Client: Which surface of the target, an avidin from Gammaproteobacteria, does this nanobody cover?

The target sequence is: MMYKNRIFYSFFLLLFLASVNPSALSAPLDGLHFIGETGMQGSTADQDGDDELSFTNGMFSSSGCVEWGFSPSVYTAEETADGIQFMSTSLSDDHGKIVWEGTVRGKNIETTFTWTKERWWWSDAHQVKWFKGKLKE

The starting binder is: EVQLVESGGGVVQPGGSLRLSCVASRITISNISMAWYRQTPGNQRDWLATIYSDGATRYADSVKGRFTVSRDNAKNTVYLQMNSLRPEDTALYYCRDRMGLYWGQGTLVTVSS

Modelled complex:
């Protein structure tokens, strides 16, 4: 009888510890800001000015995208052998959705961001762009 | 739907001037950074000028000193003043926001003798 009770506690404890993985809850990029260029996937940089990516209080933002109402949004991050990988999805009331995926390696960041917007009488808008930048102080 | 409409293109002799307009509808562009591009057949679009939301400007080397970007927020409009035009300035001219979410249809500029 006592043997069965110990197994139940150990099993639940192991499941609870596995569900509290700190890497899924951390904000390891907070306080970092990156300055860089954007461009269409498969093309060179747009050359029409730099953008700034900011990680603050568990939130991610792009200064250029904020002009369009893509407000700061929660990001997730995971340490890997290749650096810190992150994802964030930002929404705009009028301009759709941007999904950000990227990797921070030392002082460098490389991202892909995908803009989509539902359109009534046309195919949905869809653009895949990149951002590449360096740590700002 | 947000629309950007370019106008002011036409045929002009070398050394001439044109002013292009880009009127936005269904969005106020006063706090949005805007840019001008041009495209010739068979080539990628070339960036020409940016006017930032704070009014600062930036220019490509190929047009610096000849082209001026400006805005009139009361008319929801961005301008490109083009002076000392050359035959190589012949292109379809586009405005867009700096992030490239929206593009106009373009206005044709032809510089020929």
């Amino acid at each position: 009888m006592m043997y069965k009770n110990r197994i139940f506690y150990s099993f639940f404890l192991l499941l609870f510890l596995a569900s509290v993985n700190p890497s899924a809850l951390s904000a390891p990029l907070d306080g970092l800001h990156f300055i860089g260029e954007t461009g269409m996937q498969g093309s060179t940089a747009d050359q029409d000015g730099d953008d700034e990516l900011s990680f603050t209080n568990g939130m991610f933002s792009s200064s250029g995208c904020v002009e369009w109402g893509f407000s700061p949004s929660v990001y997730t991050a995971e340490e890997t052998a290749d650096g810190i990988q992150f994802m964030s999805t930002s929404l705009s009331d009028d301009h759709g959705k941007i999904v950000w995926e990227g990797t921070v390696r030392g002082k460098n960041i490389e991202t892909t961001f995908t803009w989509t917007k539902e359109r009534w009488w046309w195919s949905d808008a869809h653009q895949v762009k990149w951002f590449k930048g360096k740590l700002k102080e | 739907e947000v629309q950007l409409v370019e106008s002011g293109g036409g045929v002009v002799q070398p050394g001439g001037s044109l002013r292009l307009s880009c009127v936005a509808s269904r969005i106020t562009i006063s706090n949005i950074s805007m840019a001008w591009y041009r495209q010739t057949p068979g080539n990628q679009r070339d960036w020409l000028a940016t006017i930032y939301s704070d009014g600062a400007t930036r220019y490509a080397d190929s047009v610096k000193g000849r082209f001026t970007v400006s805005r009139d927020n009361a008319k929801n409009t961005v301008y490109l003043q083009m002076n000392s035009l050359r035959p190589e300035d012949t292109a379809l001219y586009y405005c867009r926001d700096r992030m490239g979410l929206y593009w106009g249809q373009g206005t044709l500029v032809t510089v020929s003798s």

Consultant: It covers the target's acidic loop around Asp46 and Asp48, another loop bearing Glu67 and Trp68, and strands carrying Trp115, Gln127 and Lys129. Numbering is sequential along each chain, without an antibody scheme. Every structure, gain, loss and tie here is computed rather than measured.

Client: The first round is Y52K, M99F and L101A. The binder's Tyr52 grazes target Asp48 and Gly49, its Met99 rests on target Gly64 and Phe113, and its Leu101 on target Trp68 and Trp115. Is the variant stronger or weaker than the start?

Consultant: Weaker, by prediction. No reliable pose emerges, so the new contacts are unknown. Alanine may leave the two tryptophans poorly covered, but any of the edits could contribute.

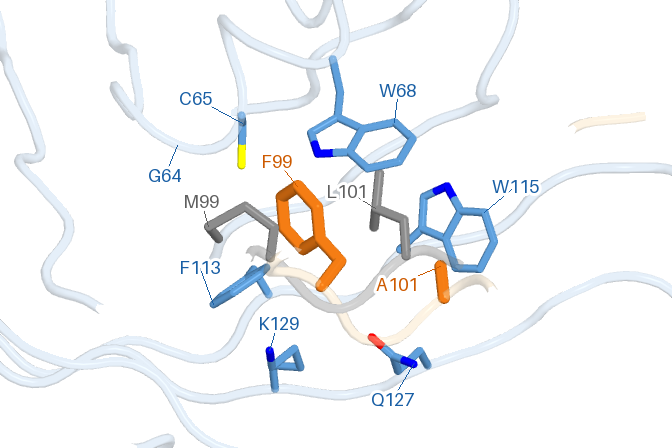
M99F and L101A are shown near target Gly64, Trp68, Phe113 and Trp115, with old side chains gray, new ones orange and target residues blue. In every panel, a dashed line is a polar contact in that particular model; a bond that most other predictions lack is treated as absent in the text.

Client: Next come N31R, L101T and Y102S. Binder Asn31 brushes target Glu67. Beside Leu101, binder Tyr102 lies against target Trp68 and His95 and hydrogen-bonds to His95 and Lys117. Good idea or bad idea?

Consultant: Bad idea; predicted binding drops. The binder's placement is uncertain, though two small polar side chains plausibly cannot cover the aromatic surface as leucine and tyrosine do.

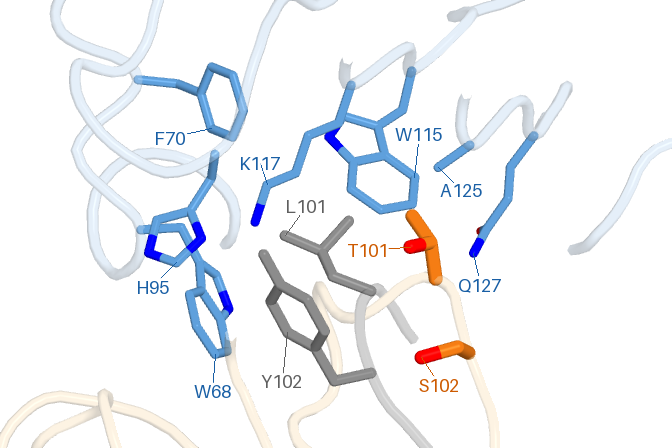
L101T and Y102S are laid onto the earlier design's pose, near target Trp68, His95 and Trp115.

Client: Y52H, M99Y and G100S revisit binder Tyr52 and Met99 and alter Gly100. The backbones of the latter two hydrogen-bond to target Lys129 and Gln127, respectively. Where does this land relative to the start?

Consultant: Below it, as modelled, with no trustworthy pose. Extra bulk might disturb those backbone bonds, but the edits cannot be separated.

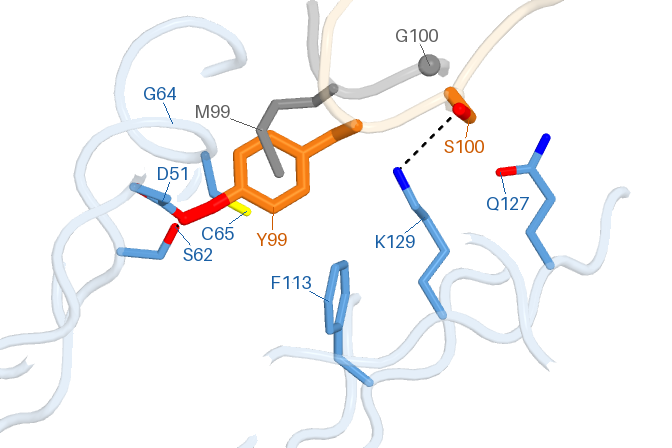
M99Y and G100S appear with target Gly64, Phe113, Gln127 and Lys129.

Client: Binder Arg58, in CDR2, hydrogen-bonds to the backbone of target Gln47 and leans on Asp48. Would binding be better or worse after R58Q?

Consultant: Neither; it is expected to be similar, so the start stays. Glutamine only skims target Gly49, while binder Arg98 gains a hydrogen bond to the backbone of target Asp48, perhaps offsetting the loss.

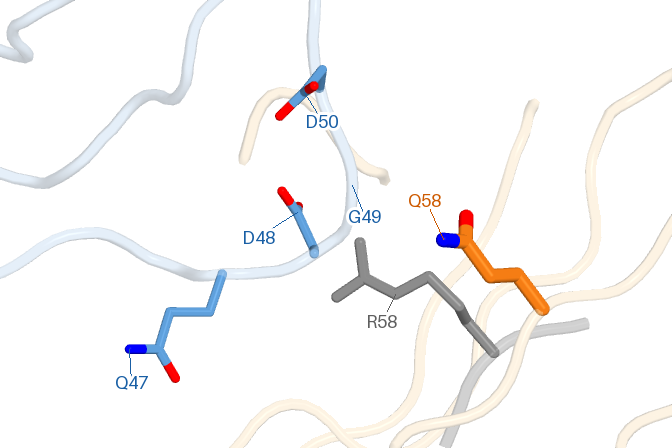
R58Q appears with target Gln47, Asp48 and Gly49.

Client: L101F changes the CDR3 leucine resting on target Trp68 and Trp115. Which describes the variant, a stronger binder or a weaker one?

Consultant: A far stronger one by prediction, and now the best design so far. Phenylalanine keeps both tryptophans, reaches target Cys65, Ile98 and Lys129, and bonds through its backbone to Gln127. Its broad, flat ring probably fills this largely nonpolar site more completely than leucine.

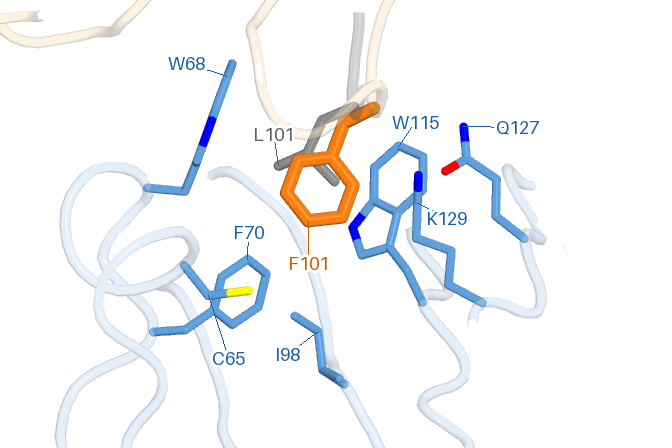
L101F is shown among target Cys65, Trp68, Ile98 and Trp115.

Client: On that design come I27F, N31R and F101D. Binder Ile27 touches target Trp68 and His95, binder Asn31 grazes target Glu67, and Phe101 occupies the site just described. Good or bad for binding?

Consultant: Bad; computed binding falls steeply, and no dependable pose remains. Burying aspartate's charge among nonpolar side chains is a likely cost, although the CDR1 edits may matter too.

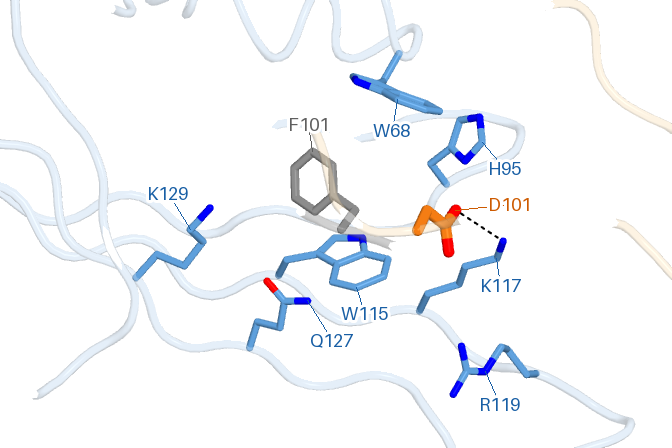
F101D appears with target Trp68, Trp115 and Gln127.

Client: R58S, R96V and F101Y replace that ring and two binder arginines. Arg58 now forms a salt bridge with target Asp50, and Arg96 with target Asp46 and Asp48. Where does this land against the best design so far?

Consultant: Far below it in the predictions, without a settled pose. Removing two positive charges facing an acidic loop probably hurts, and tyrosine's own effect is hidden.

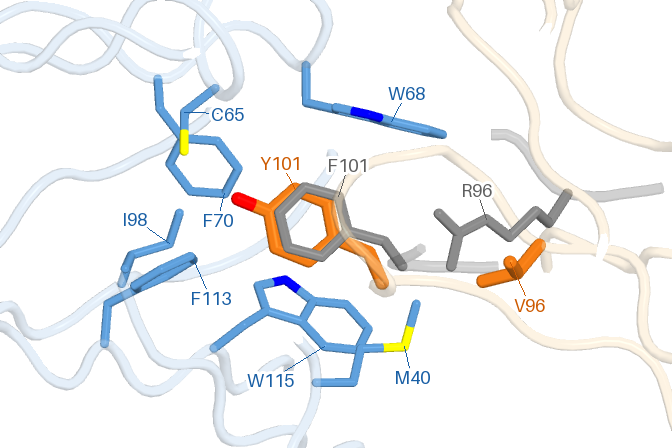
F101Y and R96V appear with target Met40, Trp68, Ile98 and Trp115.

Client: F101T alone swaps the ring lying between target Trp68, Ile98 and Trp115 for threonine. Would binding be better or worse?

Consultant: Much worse, the prediction says. The new contacts cannot be placed, but this round isolates the position: a short, partly polar side chain seems unable to fill the space.

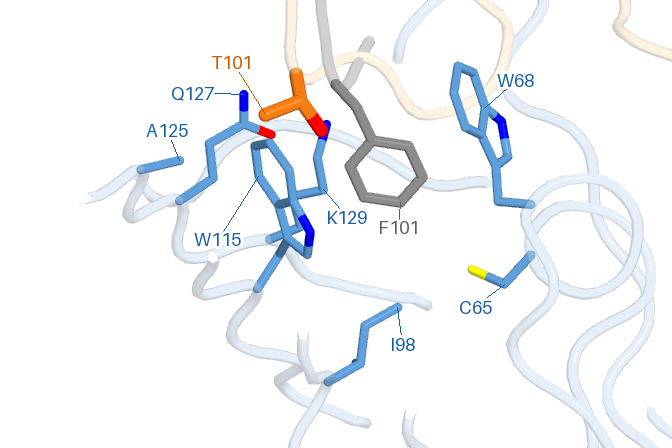
F101T is laid onto the earlier design's pose, near target Trp68, Ile98 and Trp115.

Client: Now A35E, S53K and F101Y. Binder Ala35 and Ser53 only just reach target Asp48 and Glu67, respectively, while Phe101 sits against the tryptophans. Stronger or weaker?

Consultant: Far weaker, as computed, with the pose unresolved. Glutamate may repel target Asp48, and tyrosine's hydroxyl may suit the nonpolar site poorly. Neither explanation is tested alone.

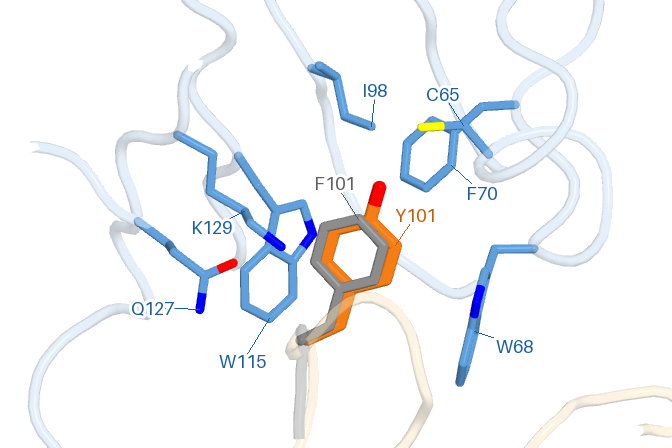
F101Y is shown among target Cys65, Trp68, Ile98 and Trp115.

Client: R96T, D97M and G100W all fall in CDR3. Arg96 pairs with target Asp46 and Asp48, Asp97 touches target Trp68, and Gly100 makes a backbone bond to target Gln127. Good idea or bad?

Consultant: Bad; predicted affinity drops sharply. Threonine has no lasting contact, methionine still meets target Trp68, and tryptophan rests on target Lys129 without the backbone bond. Losing both the salt bridges and that bond probably outweighs the added nonpolar surface.

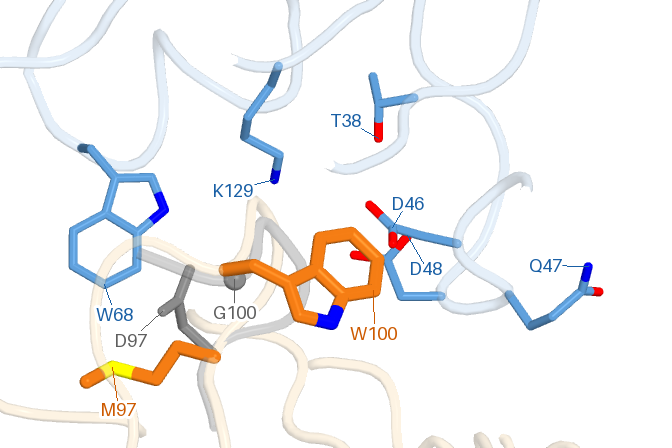
G100W and D97M appear with target Asp46, Trp68 and Lys129.

Client: Where does R96S alone land, replacing the binder's partner for target Asp46 and Asp48?

Consultant: Below the best design so far, by prediction. Serine holds neither aspartate, and binder Tyr37 loses its hydrogen bond to target Asp48. Binder Arg98 picks up a salt bridge with that aspartate, apparently not enough. The loop seems to favor a long, positive side chain at position 96.

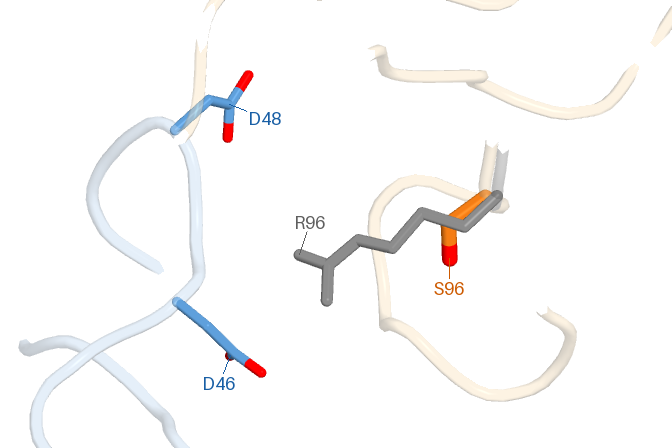
R96S is shown beside target Asp46 and Asp48.

Client: Take N31T, I32V and T57I. Binder Asn31 brushes target Glu67, binder Ile32 sits against target Glu67 and Trp68, and binder Thr57 has no persistent contact. Better or worse?

Consultant: Better, as modelled, so all three join Phe101 in the best design so far. Their own contacts hardly change and do not explain the gain. Elsewhere, binder Ser53 gains a hydrogen bond to target Glu67, while binder Arg58 loses one to target Gln47. The loops may settle differently, but no single edit earns the credit.

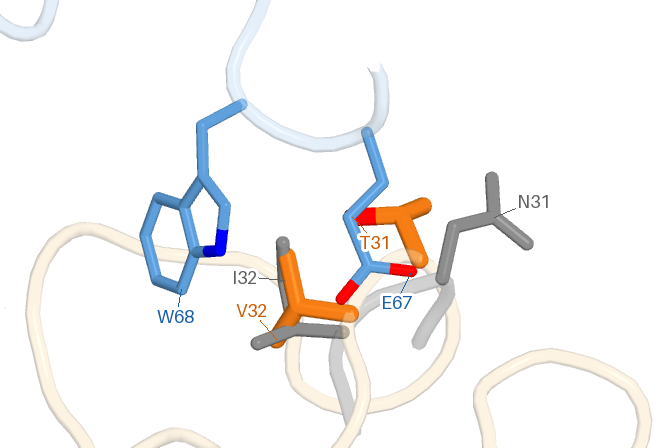
I32V and N31T appear with target Glu67 and Trp68.

Client: What about D97W, R98H and Y102W? Asp97 touches target Trp68, and Arg98 meets target Asp48 and the Asp50 backbone. Tyr102 contacts target Trp68, His95, Trp115 and Lys117. A stronger binder or a weaker one?

Consultant: A much weaker one is predicted. Binder Trp97 and His98 keep their predecessors' partners, but Trp102 retains only target Trp115. The salt bridge from binder Glu1 to target Lys117 disappears, as does the bond from binder Gly100 to target Gln127. Losing tyrosine's hydrogen bonds and a positive charge could both contribute.

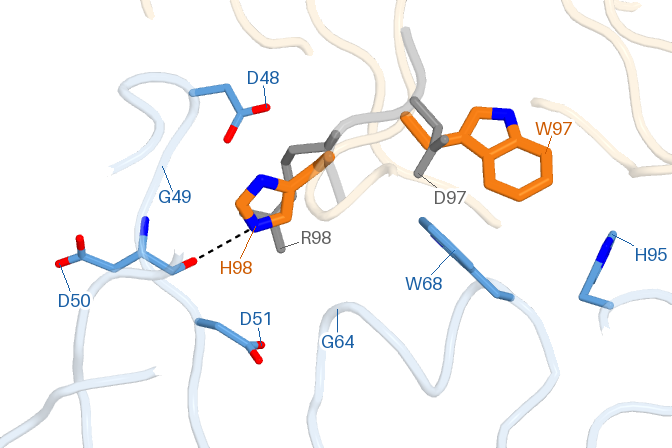
R98H and D97W appear with target Asp48, Asp50 and Trp68.

Client: D97W, F101L and Y102F change three binder residues around target Trp68. Phe101 now also touches target Phe70, Ile98 and Trp115, and Tyr102 hydrogen-bonds to target His95 and Lys117. Good idea or bad?

Consultant: Bad; expected binding falls a long way. Tryptophan adds contact with target Glu67 and His95, but leucine reaches only target Trp115 and Gln127, and Phe102 lacks tyrosine's hydrogen bonds. Binder Ile27 and Val32 also lose target Trp68, suggesting that the packing around that ring loosens.

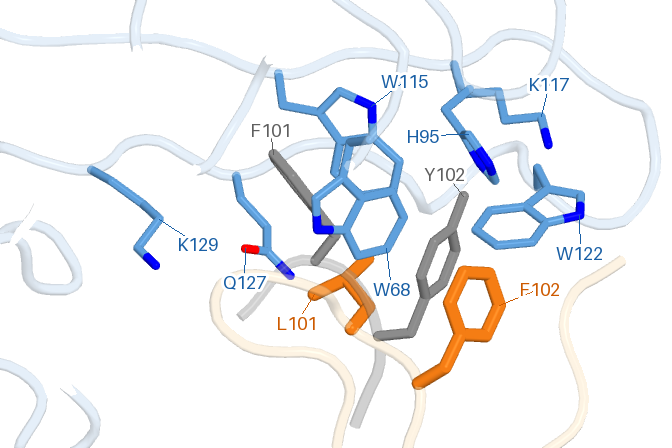
F101L and Y102F appear with target Trp68, His95, Trp115 and Lys117.

Client: F101W changes just the ring touching target Trp68, Phe70, Ile98 and Trp115. Where does it land?

Consultant: Below the best design so far, as computed. Tryptophan adds target Phe113 and Lys129 but gives up Phe70. Since leucine and threonine also trail phenylalanine, the site probably rewards a particular shape more than sheer size.

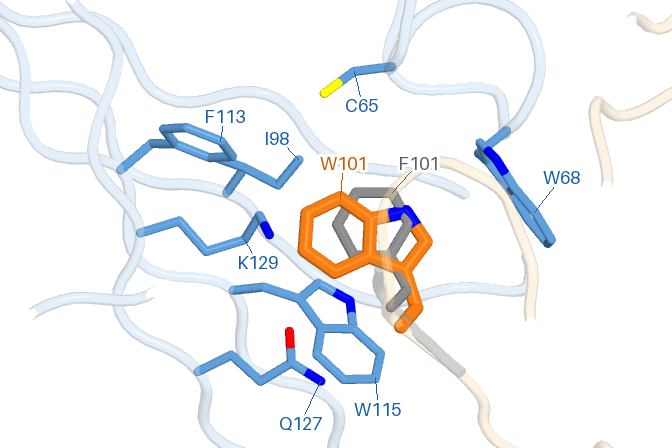
F101W is shown among target Trp68, Ile98, Phe113 and Trp115.

Client: Consider I27L, Y52D and R96N. Binder Ile27 rests on target Trp68, binder Tyr52 skims target Asp48, and binder Arg96 pairs with target Asp46. Better or worse?

Consultant: Far worse, by prediction. Leucine keeps the Trp68 contact, while neither aspartate nor asparagine holds the target. Removing a positive charge and adding a negative one near the acidic loop is the likely cost.

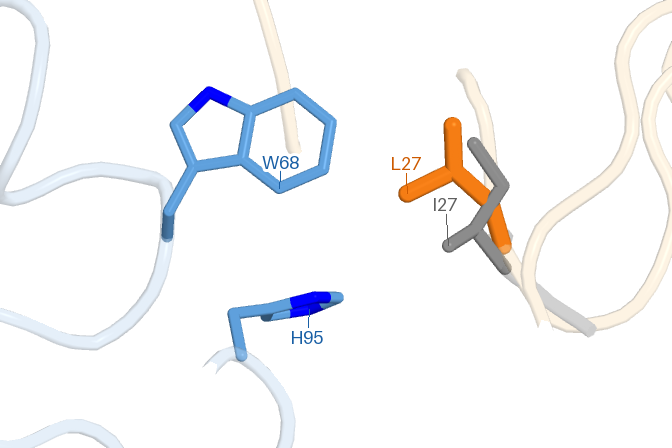
I27L appears beside target Trp68 and His95.

Client: G100I replaces the binder glycine whose backbone bonds to target Gln127 and Lys129. Stronger or weaker?

Consultant: Far weaker, as modelled. Both bonds survive, isoleucine touches target Asp46, and new salt bridges appear elsewhere, so the contacts do not explain it. Glycine may allow a loop shape that a branched residue strains.

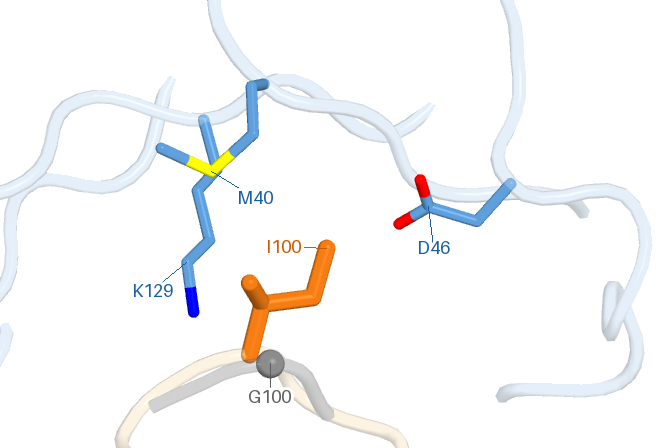
G100I appears with target Met40, Asp46 and Lys129.

Client: Which design is best overall?

Consultant: The one carrying N31T, I32V, T57I and L101F, predicted to bind far better than the start, with a confidently modelled interface.

Its sequence is: EVQLVESGGGVVQPGGSLRLSCVASRITISTVSMAWYRQTPGNQRDWLATIYSDGAIRYADSVKGRFTVSRDNAKNTVYLQMNSLRPEDTALYYCRDRMGFYWGQGTLVTVSS

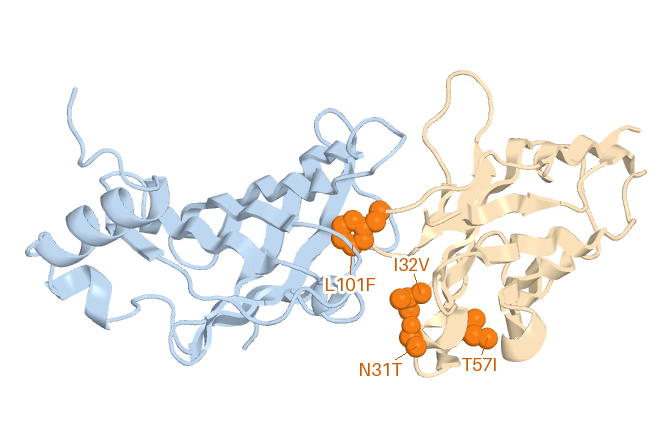
The whole final complex shows the target in pale blue and the binder in pale orange, with side chains that differ from the start as orange spheres.

Client: What does this target want from a binder?

Consultant: The predictions favor an interface centred on CDR3. They prefer phenylalanine at binder position 101, against target Trp68, Phe70, Ile98 and Trp115; glycine at 100, with its backbone bonded to target Gln127 and Lys129; and arginine at 96, paired with target Asp46. Single edits support each choice.

Evidence is less direct for binder Tyr102, which combines ring packing with hydrogen bonds to target His95 and Lys117, and for binder Arg98 along the acidic loop. Around them, the binder's nonpolar Ile27 and Val32 cover target Trp68, and its Ser33 and Ser53 hydrogen-bond to target Glu67.

The predictions disfavor a small, polar or oversized residue at 101, bulk at 100, and loss of the positive charge at 96. Acidic side chains facing the target's aspartates also look unfavorable, although that evidence comes only from combined edits.